The target is a transcriptional regulator of the MarR family.

Target sequence: METDFIKQLSVQEKEFSSLYRVMAKNFGLSESSVWVCYFLLVNSGDITQQDLVEQMMFPKQTIHSSVKKLSADQYVRVTPLPSSRKSKKLSLTEKGKTYIEMTVAKIVEAEKEAIRGMGQEDMQKYVELQGKYLTLVKNEFTKAELLTLTDNMENN

Starting binder sequence: LKYFIMLFRHNWKIMVRFLELLESGEKPTPQQIRNFKRAVESQERLVEEFRESAREEKARRRRQ

Computed backbone of the complex, before any changes:
Amino acid sequence: METDFIKQLSVQEKEFSSLYRVMAKNFGLSESSVWVCYFLLVNSGDITQQDLVEQMMFPKQTIHSSVKKLSADQYVRVTPLPSSRKSKKLSLTEKGKTYIEMTVAKIVEAEKEAIRGMGQEDMQKYVELQGKYLTLVKNEFTKAELLTLTDNMENN
Amino acid sequence: LKYFIMLFRHNWKIMVRFLELLESGEKPTPQQIRNFKRAVESQERLVEEFRESAREEKARRRRQ
Repeated sequence: METDFIKQLSVQEKEFSSLYRVMAKNFGLSESSVWVCYFLLVNSGDITQQDLVEQMMFPKQTIHSSVKKLSADQYVRVTPLPSSRKSKKLSLTEKGKTYIEMTVAKIVEAEKEAIRGMGQEDMQKYVELQGKYLTLVKNEFTKAELLTLTDNMENN
Repeated sequence: LKYFIMLFRHNWKIMVRFLELLESGEKPTPQQIRNFKRAVESQERLVEEFRESAREEKARRRRQ
């Protein structure tokens, strides 16, 4: 009997997600707000709300609500773009920078220490093996036509 | 680059949950299919960027 690898991967992923939910709760933030703060921390002044929606793949309304809450708390400044674009520029306020450095930045540093603890060789193996599995899964799902949408999918 | 750690984990989450959805026998929605495809494409770019960085670092060290 083969090991149920998909169930094992799912359990591990849910354990990771649970850790992030616990940290968000301890900071007084929703999970989506932690993600918004994280992206702003690593790309302050360089990201739009539309960029967040596309990269995070959370529901658009969830991103909007999180940005609205963070703006109301004066952590995030929202600036309309001068073009005809509908998206808005997001940046951290000084209050937001201070708060995030005491909270979300600690997540970033802990993640870096965990990667350092893996070591370069093991981290390289991890990335390569995940990439191999990704390719195999994509190829098999394509062959089985599991990625077909109602309108014809274009290869990328 | 700046997003590597967190985006890499997020793309993996989307991929694993899609696999679990299919194994349960549920039919994915069009939005779930689009999110999976985007996550796979994003993850492929991150893996290639990581490979390129690793090759450049090895080449630099060998010249010492």

Every structure here was modeled, and every effect on binding is a prediction rather than a measurement.

The first variant combined M6->V and V16->F in the binder's first helix. M6 had rested against target W35 and Y38, and V16 against target L9 and S10. The predicted consequence for complex formation was a loss. Both new residues kept those partners, and F16 also reached target E13, which lost its salt bridge to binder R17. Crowding by the ring or poorer filling by the shorter valine could have been responsible, and neither mutation was kept.

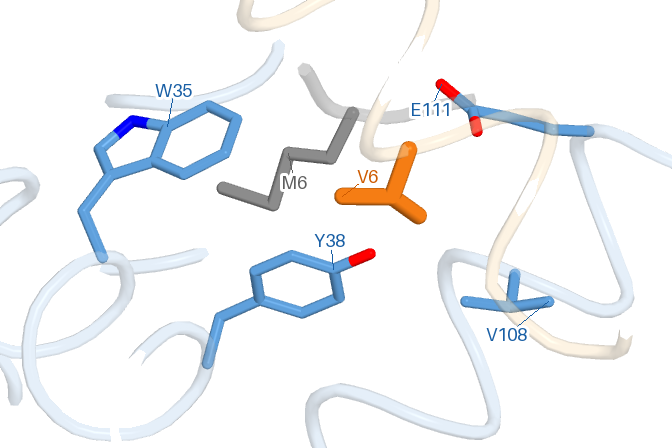
M6->V beside target W35 and Y38, with the old side chain in gray, the new one in orange and target residues in blue. Dashes in these pictures mark polar contacts in a single prediction; only those that persist from model to model count as bonds in the text.

I5->V shortened a first-helix residue that touched target E111 and I115. Relative to the starting design, predicted affinity was neither raised nor lowered. Valine reached both residues, so the missing methyl group probably added little. The starting design was retained.

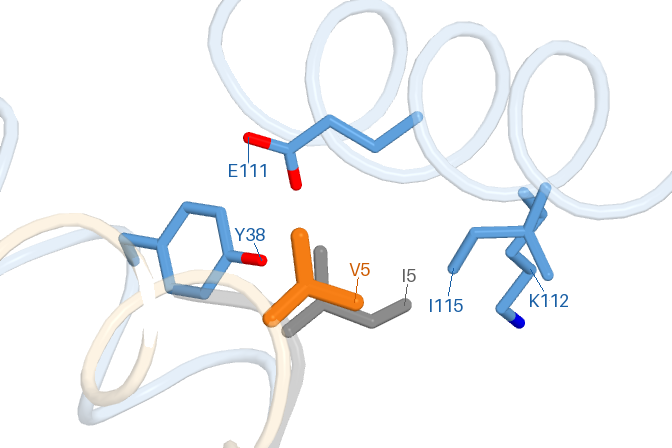
I5->V near target E111 and I115.

R9->H replaced a first-helix arginine lying against target Y20. The modeled interaction matched that of the starting design in strength. Histidine met target F16 instead, perhaps trading one aromatic contact for a comparable one, and R9 stayed.

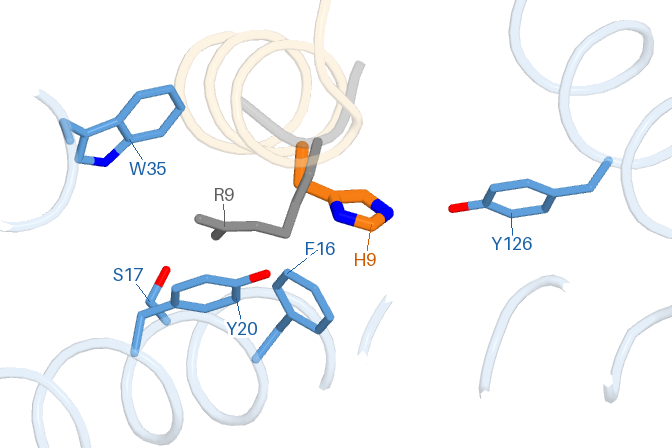
R9->H among target F16, Y20 and W35.

K2->Q removed a charge from the binder's N-terminal loop, where lysine only grazed target V42. Binding was expected to be unaltered. Glutamine settled against target K112, but a contact from this presumably mobile end seemed to count for little, and it was not adopted.

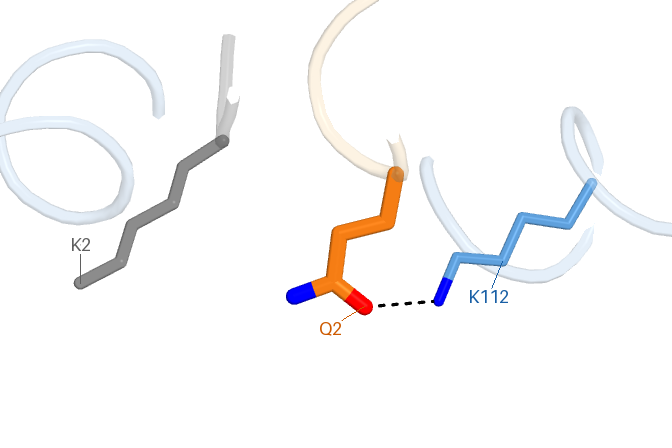
K2->Q near target K112, with the old binder laid onto the new pose.

H10->Y enlarged a first-helix residue that sat among target W35, M56 and F58 and hydrogen-bonded to the M56 backbone. The computed effect on binding was neutral. Tyrosine preserved these interactions and added target F39 and M57, suggesting that either hydrogen-bonding ring suited the site. H10 remained.

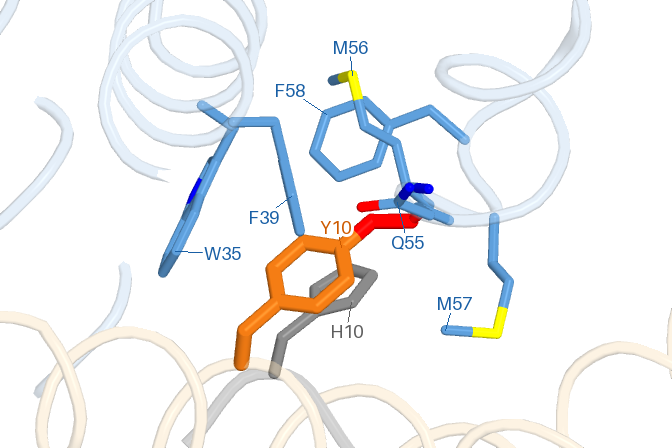
H10->Y among target W35, F39, M56 and F58.

V47->I added a methyl group in the second helix, where valine touched target V127 and G131. The predicted result for complex formation was a gain. Isoleucine contacted V127 alone, while farther away binder Y3 picked up target L41 and V108, and binder M6 reached target I107. The larger hydrophobic side chain may have seated the binder better, although its own contacts did not explain the gain. This variant became the best design so far.

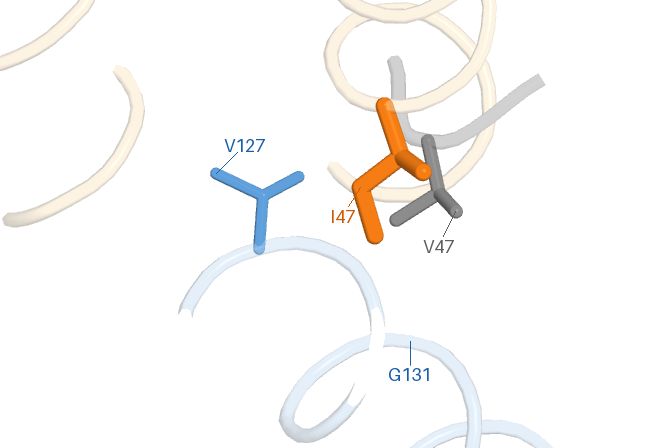
V47->I facing target V127 and G131.

F4->L and L22->D changed opposite ends of the first helix, where F4 touched target V127 and L22 touched target F141. Relative to the best design so far, predicted affinity was sharply lowered. L4 turned to target Y38, binder Y3 lost contacts, and D22 remained against F141. A carboxylate beside that nonpolar ring was a likely cost, though the pairing prevented firm attribution. Both mutations were dropped.

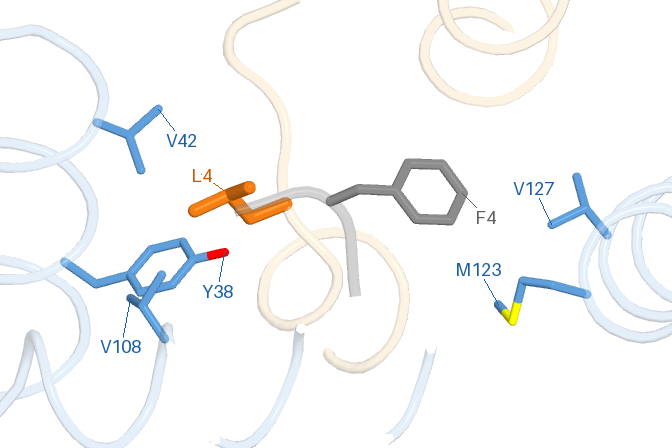
F4->L with target Y38 and V127.

The next variant paired E20->D in the first helix with R38->K in the second. E20 had formed a hydrogen bond to target S10 and a salt bridge to target K14, while R38 lay along target E54 and M57. The modeled interaction was about as strong as that of the best design so far. D20 hardly reached its partners, and K38 kept only M57. The lost polar contacts may have offered little advantage over contact with water. Neither change was carried forward.

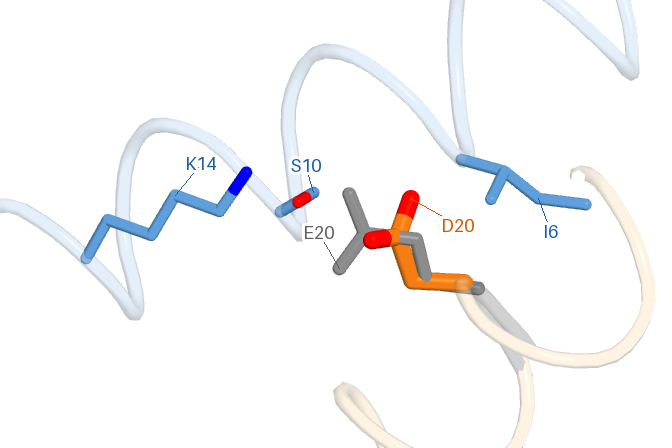
E20->D near target S10 and K14.

I33->T and V40->S put hydroxyl groups into the second helix, where I33 touched target L147 and L149, and V40 touched target L134 and K138. Expected binding was unchanged. T33 retained both leucines, whereas S40 lost L134. Small, uncharged polar residues appeared tolerable here, but the pair was not adopted.

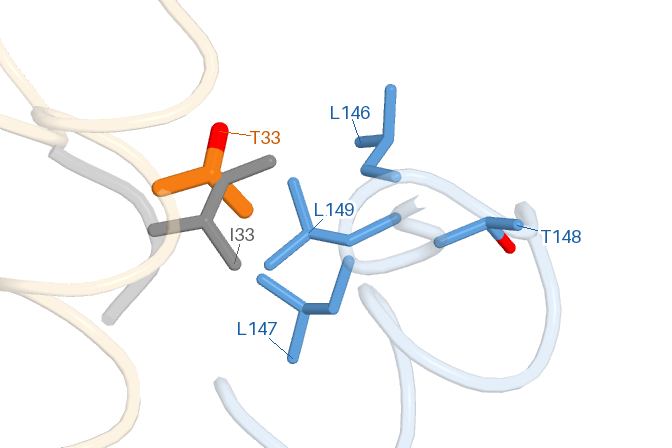
I33->T beside target L147 and L149.

F18->D replaced a first-helix ring nestled against target F141 and L147. The computed effect on binding was a large reduction. Aspartate made no lasting target contact, and the salt bridge from binder R17 to target E13 also disappeared. This hydrophobic patch probably needed a large nonpolar partner, which a short, charged side chain could not supply. F18 was retained.

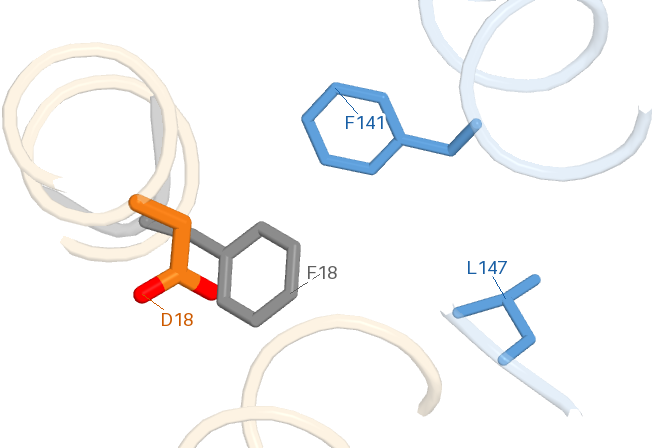
F18->D with target F141 and L147.

R34->A and N35->D altered neighbors in the second helix. R34 had only brushed target L149 and M153, and N35 had touched target M57. The pair made no predicted difference to complex formation. A34 stayed in marginal contact with L149 and D35 had no steady partner, consistent with both positions being peripheral. The pair was set aside.

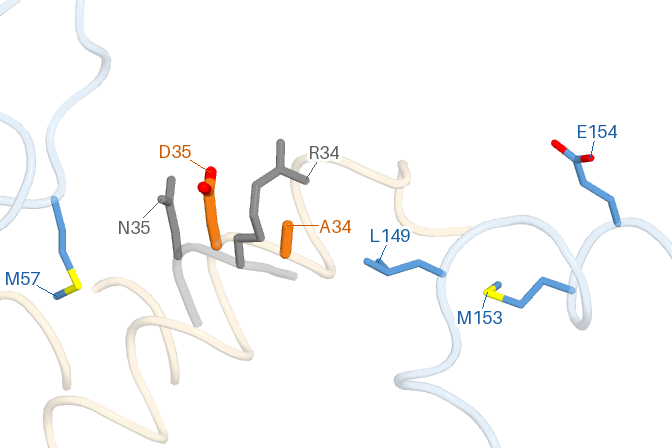
R34->A and N35->D near target M57, L149 and M153.

M15->I in the first helix came with A54->V in the second. M15 had leaned on target L134, while A54 had no stable target contact. Predicted affinity was raised over the best design so far. V54 now met target Q124, whereas I15 only skimmed L134. Valine may have helped by extending the interface, but neither mutation was tested alone. Both were carried forward alongside I47.

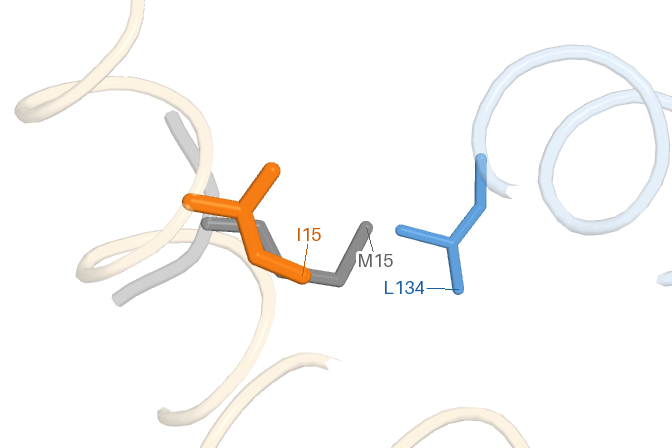
M15->I beside target L134.

F4->D placed a charge at the start of the first helix, where phenylalanine touched target V127. The modeled interaction equaled that of the best design so far in strength. D4 lay against target Y38 instead, and binder F8 also lost V127. The ring at position 4 therefore seemed dispensable, pointing to L22->D as the likelier cause of the earlier paired loss. With nothing gained, F4 stayed.

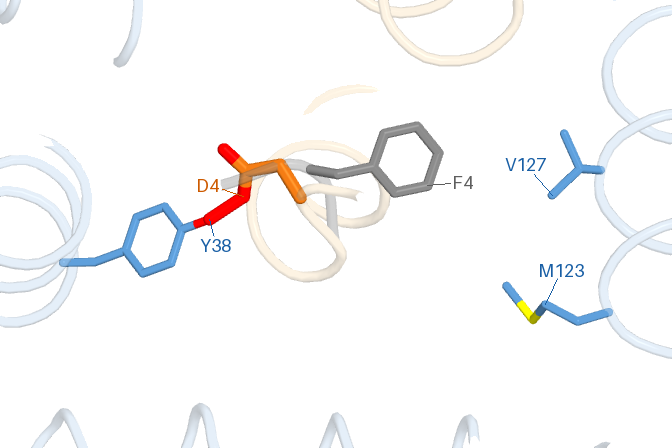
F4->D with target Y38, M123 and V127.

Y3->L changed an N-terminal loop residue resting on target V42. Binding was expected to stay the same. Leucine scarcely reached V42, which suggested that this contact contributed little, and the mutation was not kept.

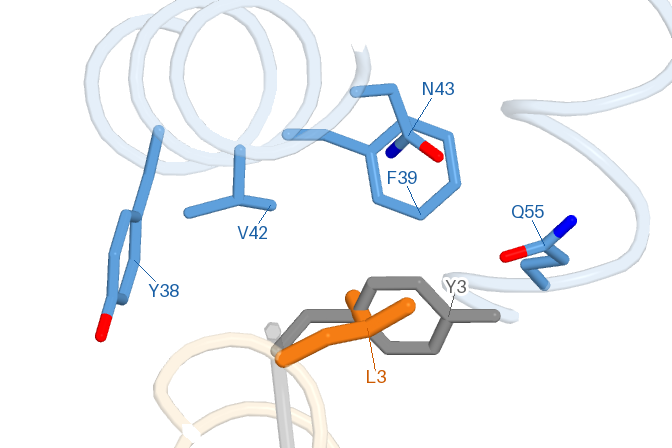
Y3->L near target Y38, F39 and V42.

F18->I and I47->L changed one residue in each helix. F18 had covered target F141 and L147, and I47 had touched target V127. The computed effect, judged against the best design so far, was a reduction in binding. I18 only grazed F141, while L47 contacted target V127 and G131. As with F18->D, losing the ring was a plausible cause, here despite a nonpolar replacement, although L47 may also have contributed. Both were discarded.

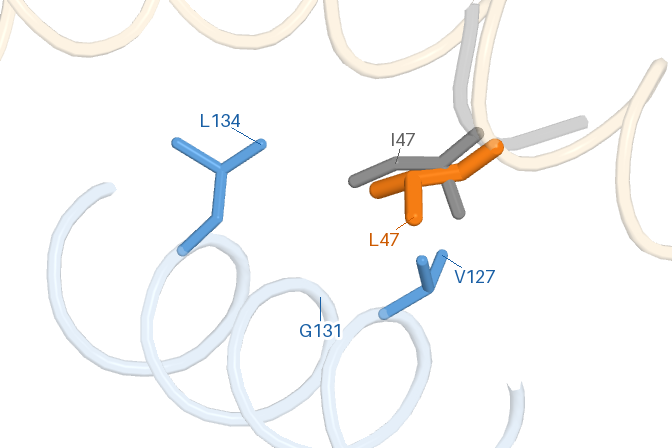
I47->L facing target V127, G131 and L134.

I5->Q introduced a polar group in the first helix, where isoleucine touched target I115. No difference in complex formation was predicted. Glutamine kept that contact, suggesting, as valine had, that the position was permissive. I5 was retained.

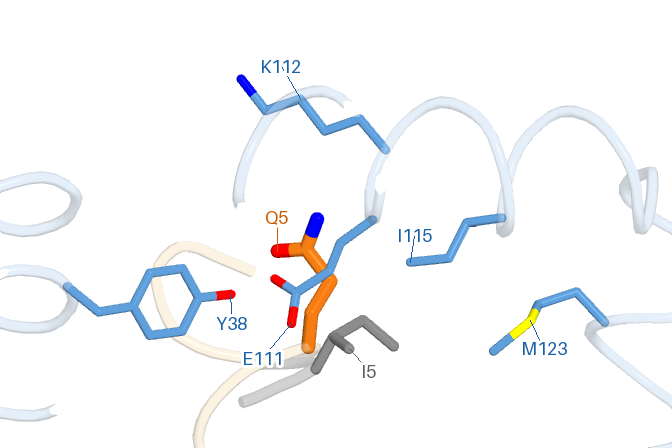
I5->Q near target E111 and I115.

The best design overall carried M15->I, V47->I and A54->V. Its predicted binding was far better than that of the starting design, and its interface was modeled with confidence.

Final binder sequence: LKYFIMLFRHNWKIIVRFLELLESGEKPTPQQIRNFKRAVESQERLIEEFRESVREEKARRRRQ

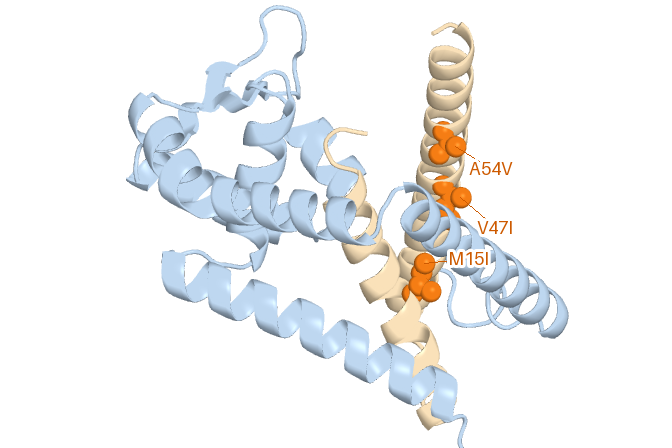
The whole final complex, with the target in pale blue, the binder in pale orange and the side chains that differ from the start as orange spheres.

The predictions most clearly favored hydrophobic cover for target F141 and L147, with a large ring at binder position 18 and probably a nonpolar residue such as leucine at 22. Along the target helix bearing Q124, V127 and L134, they favored isoleucine over valine at binder position 47, and I15 with V54 as a pair. Binder position 10 accepted histidine or tyrosine, each bonding to the target M56 backbone. Binder F8, W12, L19, F36 and F50 supplied further packing, and K13, R17, E44 and R51 formed salt bridges, but none was varied, so their importance remained untested.

Binder positions 2 to 5, 9, 20, 33 to 35, 38 and 40 tolerated substitutions without predicted benefit. The predictions argued against aspartate facing target F141, against smaller side chains at binder position 18 and against combining a shorter residue at 6 with a bulky ring at 16.